# Fitting an antibody to an exposed hydrophobic patch on a dehydratase

Aromatic and aliphatic side chains on an exposed protein surface pose a chemical problem: a binder must cover them with matching nonpolar surface while accommodating the polar groups nearby. The site studied here, on a (3R)-hydroxymyristoyl-(acyl carrier protein) dehydratase from Planctomycetota, consisted largely of strands and presented phenylalanines bordered by lysines.

Target sequence: MKKAFPSPPEILPHAYPFIMIDKIIKFEEKISIVCIKNVSLNDEYLGGHYQKNTNFPALPQVLVLEAMVQSSGLVLGNTKDKVAYLCLIKEATFEKSVVAGDQLVITSRITQSFTPFYVFEAVATVDSEIASKAVITLSLTIKGTT

Starting antibody Fv: VH: QVQLVQSGAEVKKPGSSVKVSCKASGGNIHKYLISWVRQAPGQGLEWMGWILPILDLENYAQKFQGRVIITADESSNTAYMELNSLKSEDTAVYYCAKSDRELDDDDDDDSAPPYIIWGQGTMVTVSS VL: DIVLTQTPLSLPVSLGDQASISCRSSQSLLDSNGISYLHWYLQKPGQSPKLLIYKASNRFSGVPDRFSGSGSGTDFTLKISRVEAEDLGVYFCSQNGPVPPVTFGAGTKLELK

A model of the two together, with the target as the first chain:
């Protein structure tokens, strides 16, 4: 019997409402993850970015990146006393607008590590077409040491 | 074995800049976490910052933020520390040092490792 | 910033004596695995620092077994069971935890009486 994947709130250090990832559909701890974000007209993060005078308002690129960053942090697994911090985003590209009604599929995998730093290649797709790519570096550190 | 060899002593005027080099032999500086630490005459050690070139990361001590630039050049296998707007209190021996941690280390240790290799030091004297 | 307080600042000894140097941290240096990120260095006259003890109690390669480190969290001790002439110099403790800056103690000068 396949083990159920943990939900995003069980892994991410953020409290609601900052968690964007709806579902984990594939997970290999410290290797890779596949996440789902269902994009809505009333995205809980930034209602103002969806102009109501358009039929299909676009999710701002910064929120596509944020979903990719959160997916990358989830690769690190349950880090009970640790928090992942964003250090660097490199080579970010945006090939396709992501609009309300789209299902964003995010794949992220670790490509290098140098504790406490981890480098990820993240790809977000809609309908199996690349919407965005980025190289993301996170630092995993003890919660409350700042 | 890995060795770090630094550039020679320098005498500078206040308000000028200095750029100290740290060349690695027996290893690849691009893959190392290289830190810079200074020691004023008769004083203790003071951390200035570090670079991890392969990940394009650097960090600077708050005291030096805006005055220090740490870089590395993979082709020459050399790290550099440039300190700008020099003052007389910047007179010190400047060291580069390599941490113990290696690339792709899947260690559970969440603290930074010690400095296992030090350069010989570079005396920088700032006087009017 | 984490302050490391070393005592004594000067430690006069005779060769063959036991020596003990204290380092106290303003904050706990324990990581999530119960390991203390406290290190000891020796700087001999005219030389760069050299690592002696890492993570409170581990001797670095080539360090004689007369050196031992102990302590955890906030209070640490470096001991030399029988001081030799080559042990003279300044001993520094350092913390290199996940939160910058890296800090050092002020040093303890081990010198002949």
């Amino acid at each position: 019997m396949k083990k159920a994947f943990p939900s995003p709130p069980e892994i991410l250090p953020h409290a609601y409402p900052f968690i964007m990832i709806d579902k984990i559909i594939k997970f290999e701890e410290k290797i890779s993850i596949v996440c789902i974000k269902n994009v809505s007209l009333n995205d809980e993060y930034l209602g103002g970015h969806y102009q109501k005078n358009t039929n299909f308002p676009a999710l701002p690129q910064v929120l596509v990146l944020e979903a990719m960053v959160q997916s990358s942090g989830l690769v690190l697994g349950n880090t009970k006393d640790k928090v992942a911090y964003l250090c660097l985003i490199k080579e970010a590209t945006f090939e396709k607008s992501v609009v309300a009604g789209d299902q964003l599929v995010i794949t992220s995998r670790i490509t290098q590590s140098f504790t406490p730093f981890y480098v990820f290649e993240a790809v977000a797709t809609v309908d199996s077409e690349i919407a965005s790519k980025a190289v993301i570096t996170l630092s995993l550190t003890i919660k409350g040491t700042t | 074995q890995v060795q770090l060899v630094q550039s020679g002593a320098e005498v500078k005027k206040p308000g000028s800049s200095v750029k100290v080099s740290c060349k690695a032999s027996g290893g690849n500086i691009h893959k190392y976490l290289i830190s810079w630490v200074r020691q004023a005459p008769g004083q203790g050690l003071e951390w200035m910052g570090w670079i991890l070139p392969i990940l394009d990361l650097e960090n600077y001590a708050q005291k030096f933020q805006g005055r220090v630039i740490i870089t590395a050049d993979e082709s020459s296998n050399t790290a550099y520390m440039e300190l700008n707007s020099l003052k007389s209190e910047d007179t010190a021996v400047y060291y580069c040092a390599k941490s113990d941690r290696e690339l792709d280390d899947d260690d559970d240790d969440d603290s930074a490792p010690p400095y296992i290799i030090w350069g010989q030091g570079t005396m920088v004297t700032v006087s009017s | 910033d984490i302050v490391l307080t070393q005592t004594p600042l000067s430690l006069p000894v005779s060769l063959g004596d036991q020596a003990s140097i204290s380092c106290r941290s303003s904050q706990s240096l324990l990581d999530s695995n119960g390991i203390s990120y406290l290190h000891w260095y020796l700087q001999k006259p005219g030389q760069s620092p050299k690592l002696l003890i890492y993570k409170a109690s581990n001797r670095f390669s080539g360090v004689p077994d007369r050196f031992s480190g102990s302590g955890s969290g906030t209070d640490f001790t470096l001991k030399i069971s029988r001081v030799e002439a080559e042990d003279l110099g300044v001993y520094f403790c350092s913390q290199n935890g996940p939160v910058p800056p890296v800090t050092f103690g002020a040093g303890t000068k081990l010198e002949l009486k």

Numbering is sequential along each chain. All structures and outcomes were computed rather than measured, with effects on binding inferred from modelled complexes.

In the starting model, heavy-chain Leu33 and the CDR-H2 residues Trp50, Leu52, Leu55 and Leu57 together covered target Phe114 and Phe117. Heavy-chain Asp56 formed a salt bridge with target Lys90, and CDR-H3 ran alongside target Ser113 and Thr115. Each variant was built on the current lead and compared with it.

## Heavy-chain p.Arg101Asp with light-chain p.Leu30Val and p.Ser32Tyr

Heavy-chain Arg101 lay against target Phe114 and Thr115, hydrogen bonding to the latter's backbone. Light-chain Leu30 and Ser32 grazed target Ile142, and Ser32 also brushed Lys82.

Predicted affinity was far lower, and the variant was dropped. No reliable binding arrangement emerged. Losing the arginine's hydrogen bond may have contributed, but the substitutions could not be separated.

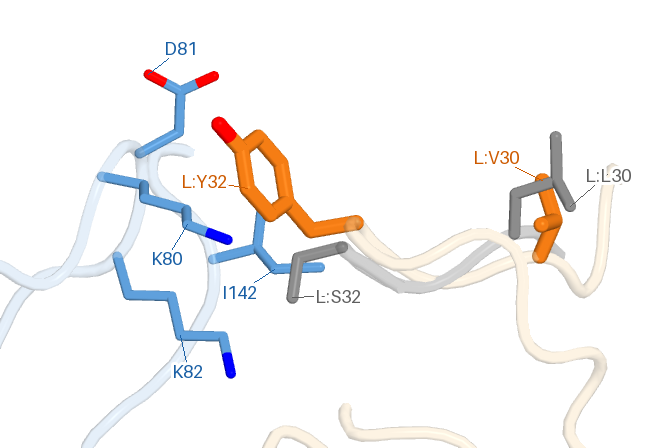
Light-chain p.Ser32Tyr and p.Leu30Val are shown near target Lys82 and Ile142, with old side chains gray, new ones orange and target residues blue. In every panel, a dashed line is a polar contact in that particular model; a bond that most other predictions lack is treated as absent in the text.

## Heavy-chain p.Leu52Met

Leu52, in CDR-H2, touched both target Phe114 and Phe117.

This single substitution was predicted to destabilize the complex severely, leaving its geometry uncertain. Methionine is also hydrophobic, but it is unbranched and more flexible, so shape probably mattered here as well as nonpolar character.

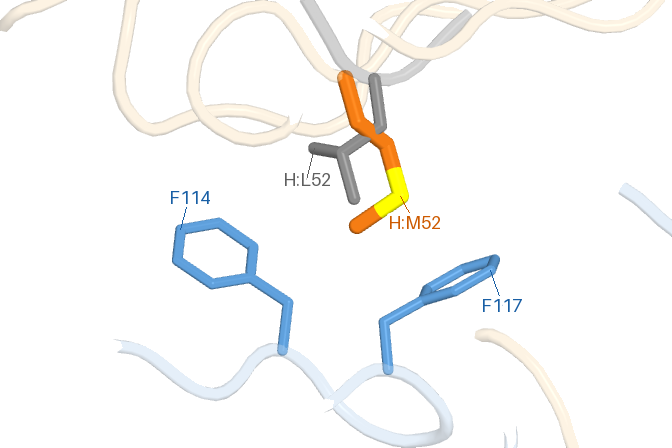
Heavy-chain p.Leu52Met is shown with target Phe114 and Phe117.

## Heavy-chain p.Pro53Leu and p.Arg101Asp

Pro53 had no consistent target contact, whereas Arg101 engaged target Phe114 and Thr115.

The pair gave much lower predicted affinity and could not be docked with confidence. Besides the arginine's contacts, the variant gave up a proline that may have shaped CDR-H2. The starting design remained the current lead.

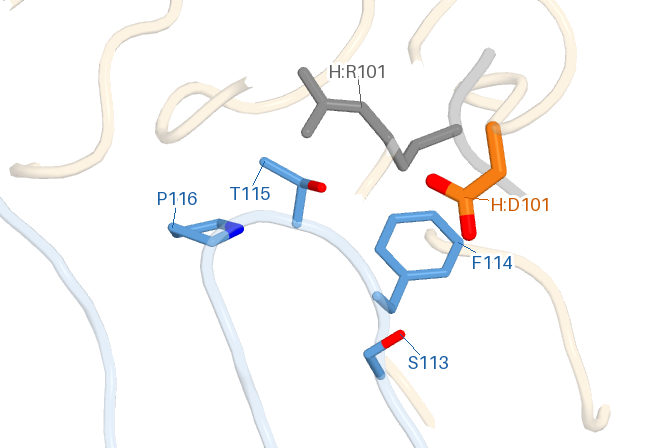
Heavy-chain p.Arg101Asp is shown beside target Ser113 through Pro116.

## Heavy-chain p.Ile54Val and p.Ala112Leu

Ile54, in CDR-H2, just reached target Gln112. Ala112, in CDR-H3, made no lasting contact.

Predicted affinity was higher, and this variant became the current lead. Heavy-chain Val54 still skimmed target Gln112, while the new leucine met target Phe117. The antibody also shifted, bringing heavy-chain Leu55 and Pro113 against target Phe114 and heavy-chain Asp108 into a salt bridge with target Lys30. Better coverage of the rings may explain the gain, although neither substitution was tested alone.

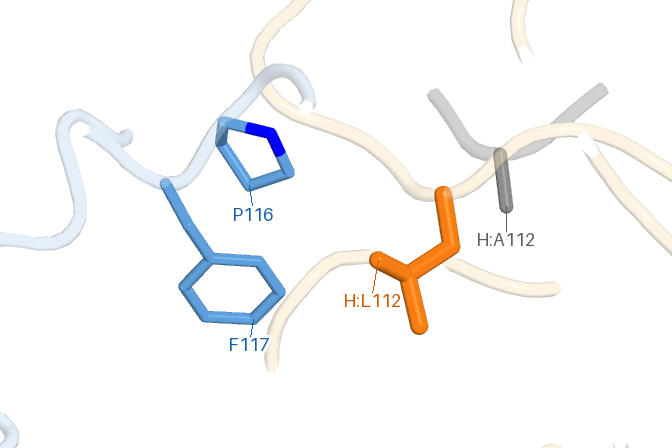
Heavy-chain p.Ala112Leu is shown with target Pro116 and Phe117.

## Heavy-chain p.Asp56Trp with light-chain p.Pro98Asn

Heavy-chain Asp56 paired with target Lys90, and light-chain Pro98, in CDR-L3, rested on target Thr141.

The combination was predicted to destabilize the complex and was set aside. Heavy-chain Trp56 leaned on target Lys90, while light-chain Asn98 touched target Pro116 and Thr141. Packing against the lysine may have been a poor exchange for balancing its charge, though removing the proline could also have mattered.

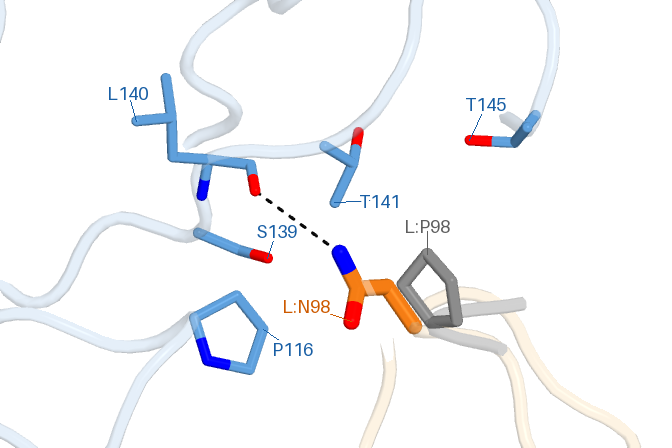
Light-chain p.Pro98Asn is shown near target Pro116 and Thr141.

## Heavy-chain p.Leu33Lys

Leu33, in CDR-H1, sat against target Phe114.

With lysine there, predicted affinity was sharply lower, and the model yielded no dependable placement. The likely cost was stripping water from a charged group at a hydrophobic contact.

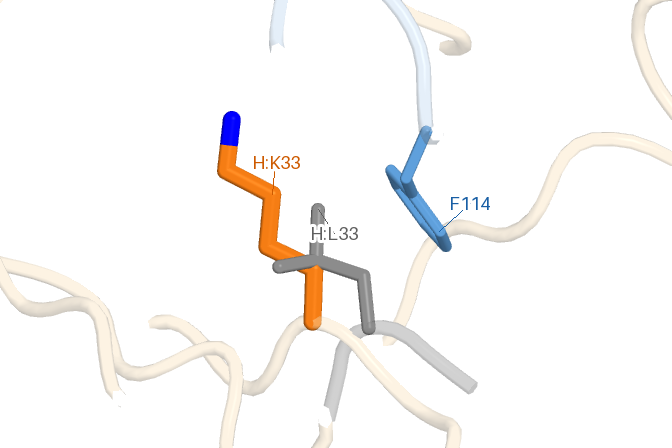
Heavy-chain p.Leu33Lys is shown next to target Phe114.

## Heavy-chain p.Leu55Val

Leu55, in CDR-H2, spanned target Gln112, Phe114, Phe117 and Val119.

The smaller residue was predicted to stabilize the complex and was carried forward. Valine retained only target Phe117 and Val119, but its heavy-chain neighbors gained contacts: Val54 with target Gln112, Asp56 with target Leu88, and Leu57 with target Cys87. Meanwhile, heavy-chain Leu112 left target Phe117, and the salt bridge to target Lys30 from heavy-chain Asp108 disappeared. Reduced bulk may have let the whole of CDR-H2 settle more closely.

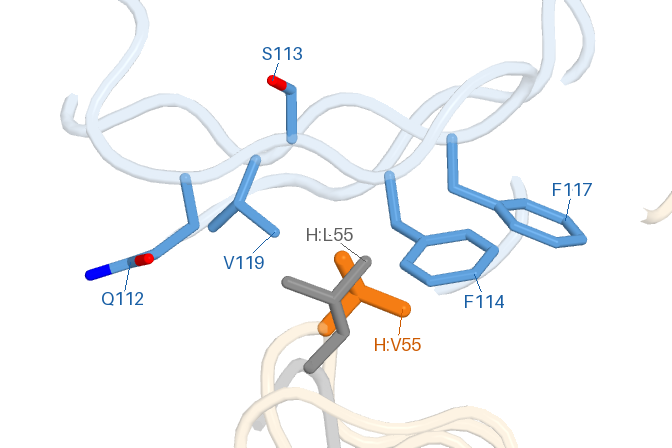
Heavy-chain p.Leu55Val is shown among target Gln112, Phe114, Phe117 and Val119.

## Heavy-chain p.Arg101Asp

Arg101 still contacted target Phe114 and Thr115, including the backbone hydrogen bond.

On its own, the substitution lowered predicted affinity, and arginine stayed. Aspartate remained against target Phe114 but lost Thr115 altogether, probably because it is short and cannot donate a side-chain hydrogen bond. This cost plausibly contributed to the larger losses in earlier variants containing it.

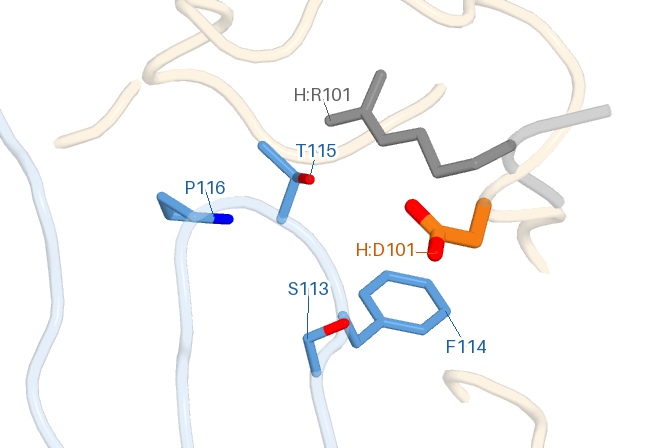
Heavy-chain p.Arg101Asp is shown with target Phe114, Thr115 and their neighbors.

## Heavy-chain p.Leu52Glu and p.Leu57Val

Leu52 bridged the target's Phe114 and Phe117, while Leu57 reached target Cys87, Leu88, Phe117 and Thr137.

Strong destabilization of the complex was predicted, with no trustworthy orientation. A carboxylate between aromatic rings was a likely liability, and shortening heavy-chain residue 57 may have added to it.

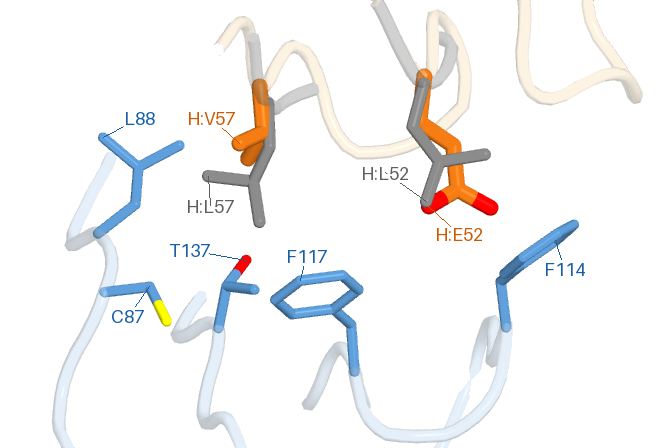
Heavy-chain p.Leu57Val and p.Leu52Glu are laid onto the earlier design's pose, near target Cys87, Leu88, Phe114 and Phe117.

## Heavy-chain p.Leu52Arg and p.Asp100Gly with light-chain p.Val99Ile

Heavy-chain Leu52 contacted both target phenylalanines, and Asp100 lightly touched target Phe114. Light-chain Val99 lay on target Thr145.

Predicted affinity was far below that of the current lead, and the antibody's position was unresolved. A long, charged arginine probably fitted the hydrophobic center poorly, although the accompanying substitutions clouded that inference.

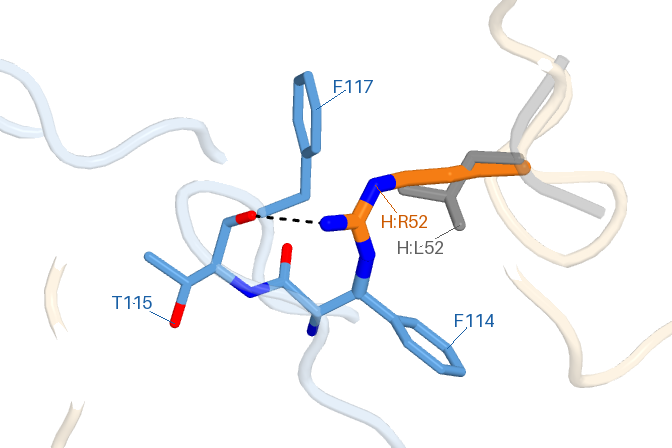
Heavy-chain p.Leu52Arg is shown with target Phe114, Thr115 and Phe117.

## Heavy-chain p.Leu33Met, p.Leu52Ile and p.Asp110Tyr

Leu33 touched target Phe114, Leu52 touched both rings, and Asp110, in CDR-H3, lay against target Lys82 and Ile142.

Together these substitutions gave higher predicted affinity, making this the current lead. Heavy-chain Met33 and Ile52 preserved the aromatic contacts, and Tyr110 packed against target Lys82 and Leu140. Heavy-chain Asp108 exchanged a backbone hydrogen bond to target Lys82 for a salt bridge. Heavy-chain Asp56 lost target Leu88, and light-chain Val99 lost target Thr145.

Tyrosine can cover both a leucine and the hydrocarbon stem of a lysine, while isoleucine kept a branched shape at the center. Either could have helped, but no individual substitution could be credited.

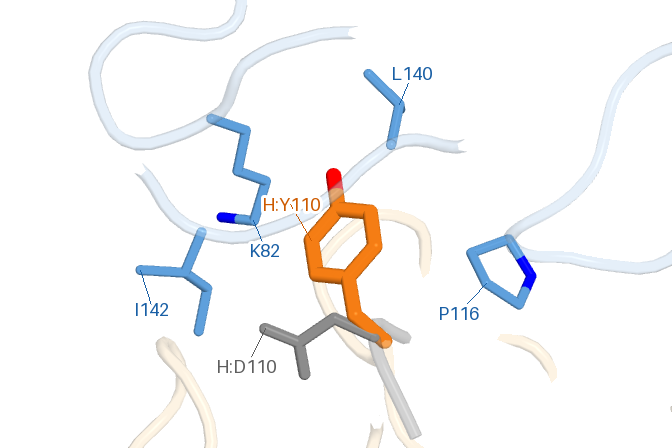
Heavy-chain p.Asp110Tyr is shown near target Lys82, Leu140 and Ile142.

## Heavy-chain p.Val54Ile and p.Val55Leu

These substitutions restored the starting residues. Val54 had been touching target Gln112, and Val55 target Ser113, Phe117 and Val119.

The reversal was predicted to destabilize the complex, so both valines stayed. Heavy-chain Ile54 kept its contact, and Leu55 additionally reached target Gln112 and Phe114. More contact evidently did not mean a better fit, consistent with the earlier preference for valine at heavy-chain position 55.

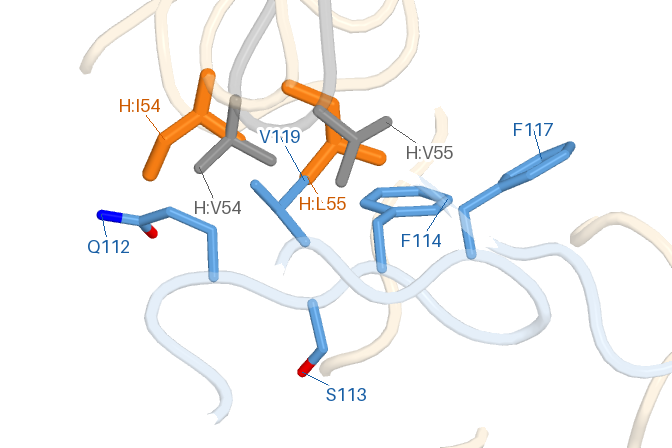
Heavy-chain p.Val55Leu and p.Val54Ile are shown with target Gln112, Ser113, Phe114, Phe117 and Val119.

## Heavy-chain p.Ile52Gly and p.Asp108Ser

Ile52 nestled against target Phe114 and Phe117, and Asp108 formed the salt bridge with target Lys82.

Predicted affinity was much lower, and neither substitution was kept. Glycine made no persistent contact, and serine only brushed the lysine. Heavy-chain Asp56 regained target Leu88, apparently little compensation for losing both central packing and a charge pair.

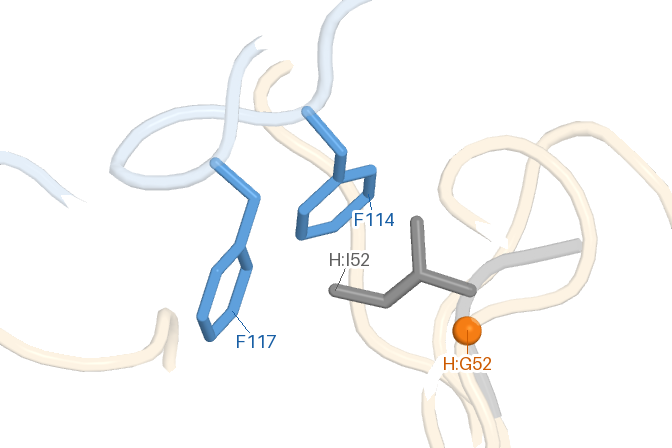
Heavy-chain p.Ile52Gly is shown beside target Phe114 and Phe117.

## Heavy-chain p.Leu57Glu with light-chain p.Val99Asp

Heavy-chain Leu57 contacted target Cys87 and Phe117. Light-chain Val99 no longer had a steady partner.

The variant's predicted affinity was lower, leaving the current lead in place. Glutamate kept the leucine's contacts, and aspartate grazed target Thr146. Heavy-chain Val55 gained target Phe114 and Asp56 gained target Leu88, but heavy-chain Asp108 lost its salt bridge. That loss, or the charge beside nonpolar surface, may have outweighed the additions.

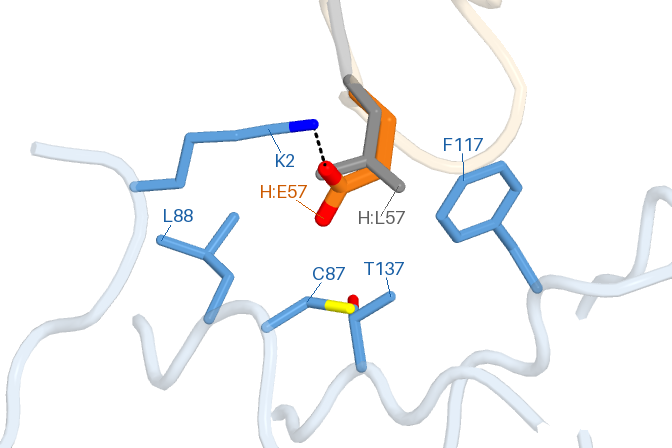
Heavy-chain p.Leu57Glu is shown near target Cys87, Leu88 and Phe117.

## Heavy-chain p.Glu58Ile

Glu58, in CDR-H2, had no regular contact with the target.

Predicted affinity was essentially unchanged, and glutamate was retained. Isoleucine likewise stayed clear of the target, although heavy-chain Val55 picked up target Phe114. Added hydrophobicity presumably offered little without a surface to cover.

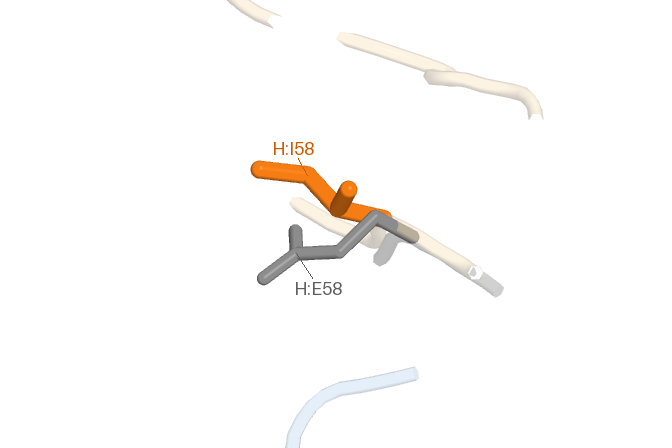
Heavy-chain p.Glu58Ile is shown, with no target residue close enough to be drawn.

## The resulting design

The best design overall carried heavy-chain p.Leu33Met, p.Leu52Ile, p.Ile54Val, p.Leu55Val, p.Asp110Tyr and p.Ala112Leu, with the light chain unaltered. Its predicted affinity was far higher than the starting design's, although confidence in the modelled interface was only moderate.

Final sequence: VH: QVQLVQSGAEVKKPGSSVKVSCKASGGNIHKYMISWVRQAPGQGLEWMGWIIPVVDLENYAQKFQGRVIITADESSNTAYMELNSLKSEDTAVYYCAKSDRELDDDDDDYSLPPYIIWGQGTMVTVSS VL: DIVLTQTPLSLPVSLGDQASISCRSSQSLLDSNGISYLHWYLQKPGQSPKLLIYKASNRFSGVPDRFSGSGSGTDFTLKISRVEAEDLGVYFCSQNGPVPPVTFGAGTKLELK

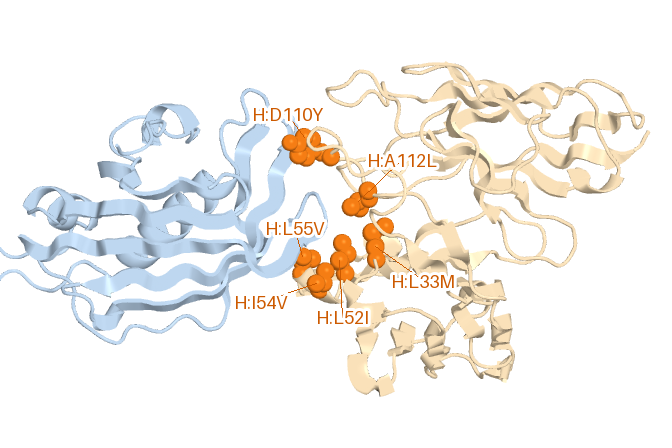
The final complex is shown with the target pale blue, the binder pale orange and the side chains that differ from the start as orange spheres.

## What the predictions favored at this site

The predictions favored close hydrophobic coverage of target Phe114 and Phe117, supplied by heavy-chain Met33, Trp50, Ile52, Val55, Leu57 and Pro113. Heavy-chain position 52 suited a branched aliphatic residue, leucine or isoleucine, and position 55 suited compact valine, with Val54 beside it meeting target Gln112.

Around that center, the preferred designs kept heavy-chain Arg101 hydrogen bonded to the backbone of target Thr115. In the final model, heavy-chain Asp56, Asp107 and Asp108 paired with target Lys90, Lys30 and Lys82, respectively, while heavy-chain Tyr110 covered target Lys82 and Leu140.

Single substitutions argued against lysine at heavy-chain position 33, methionine at 52, leucine at 55 and aspartate at 101. Combined variants, less conclusively, argued against charge at heavy-chain positions 52 and 57, glycine at 52, and removing the aspartates that met target lysines. Overall, the models favored well-fitted nonpolar side chains on the rings, with complementary charges around the rim.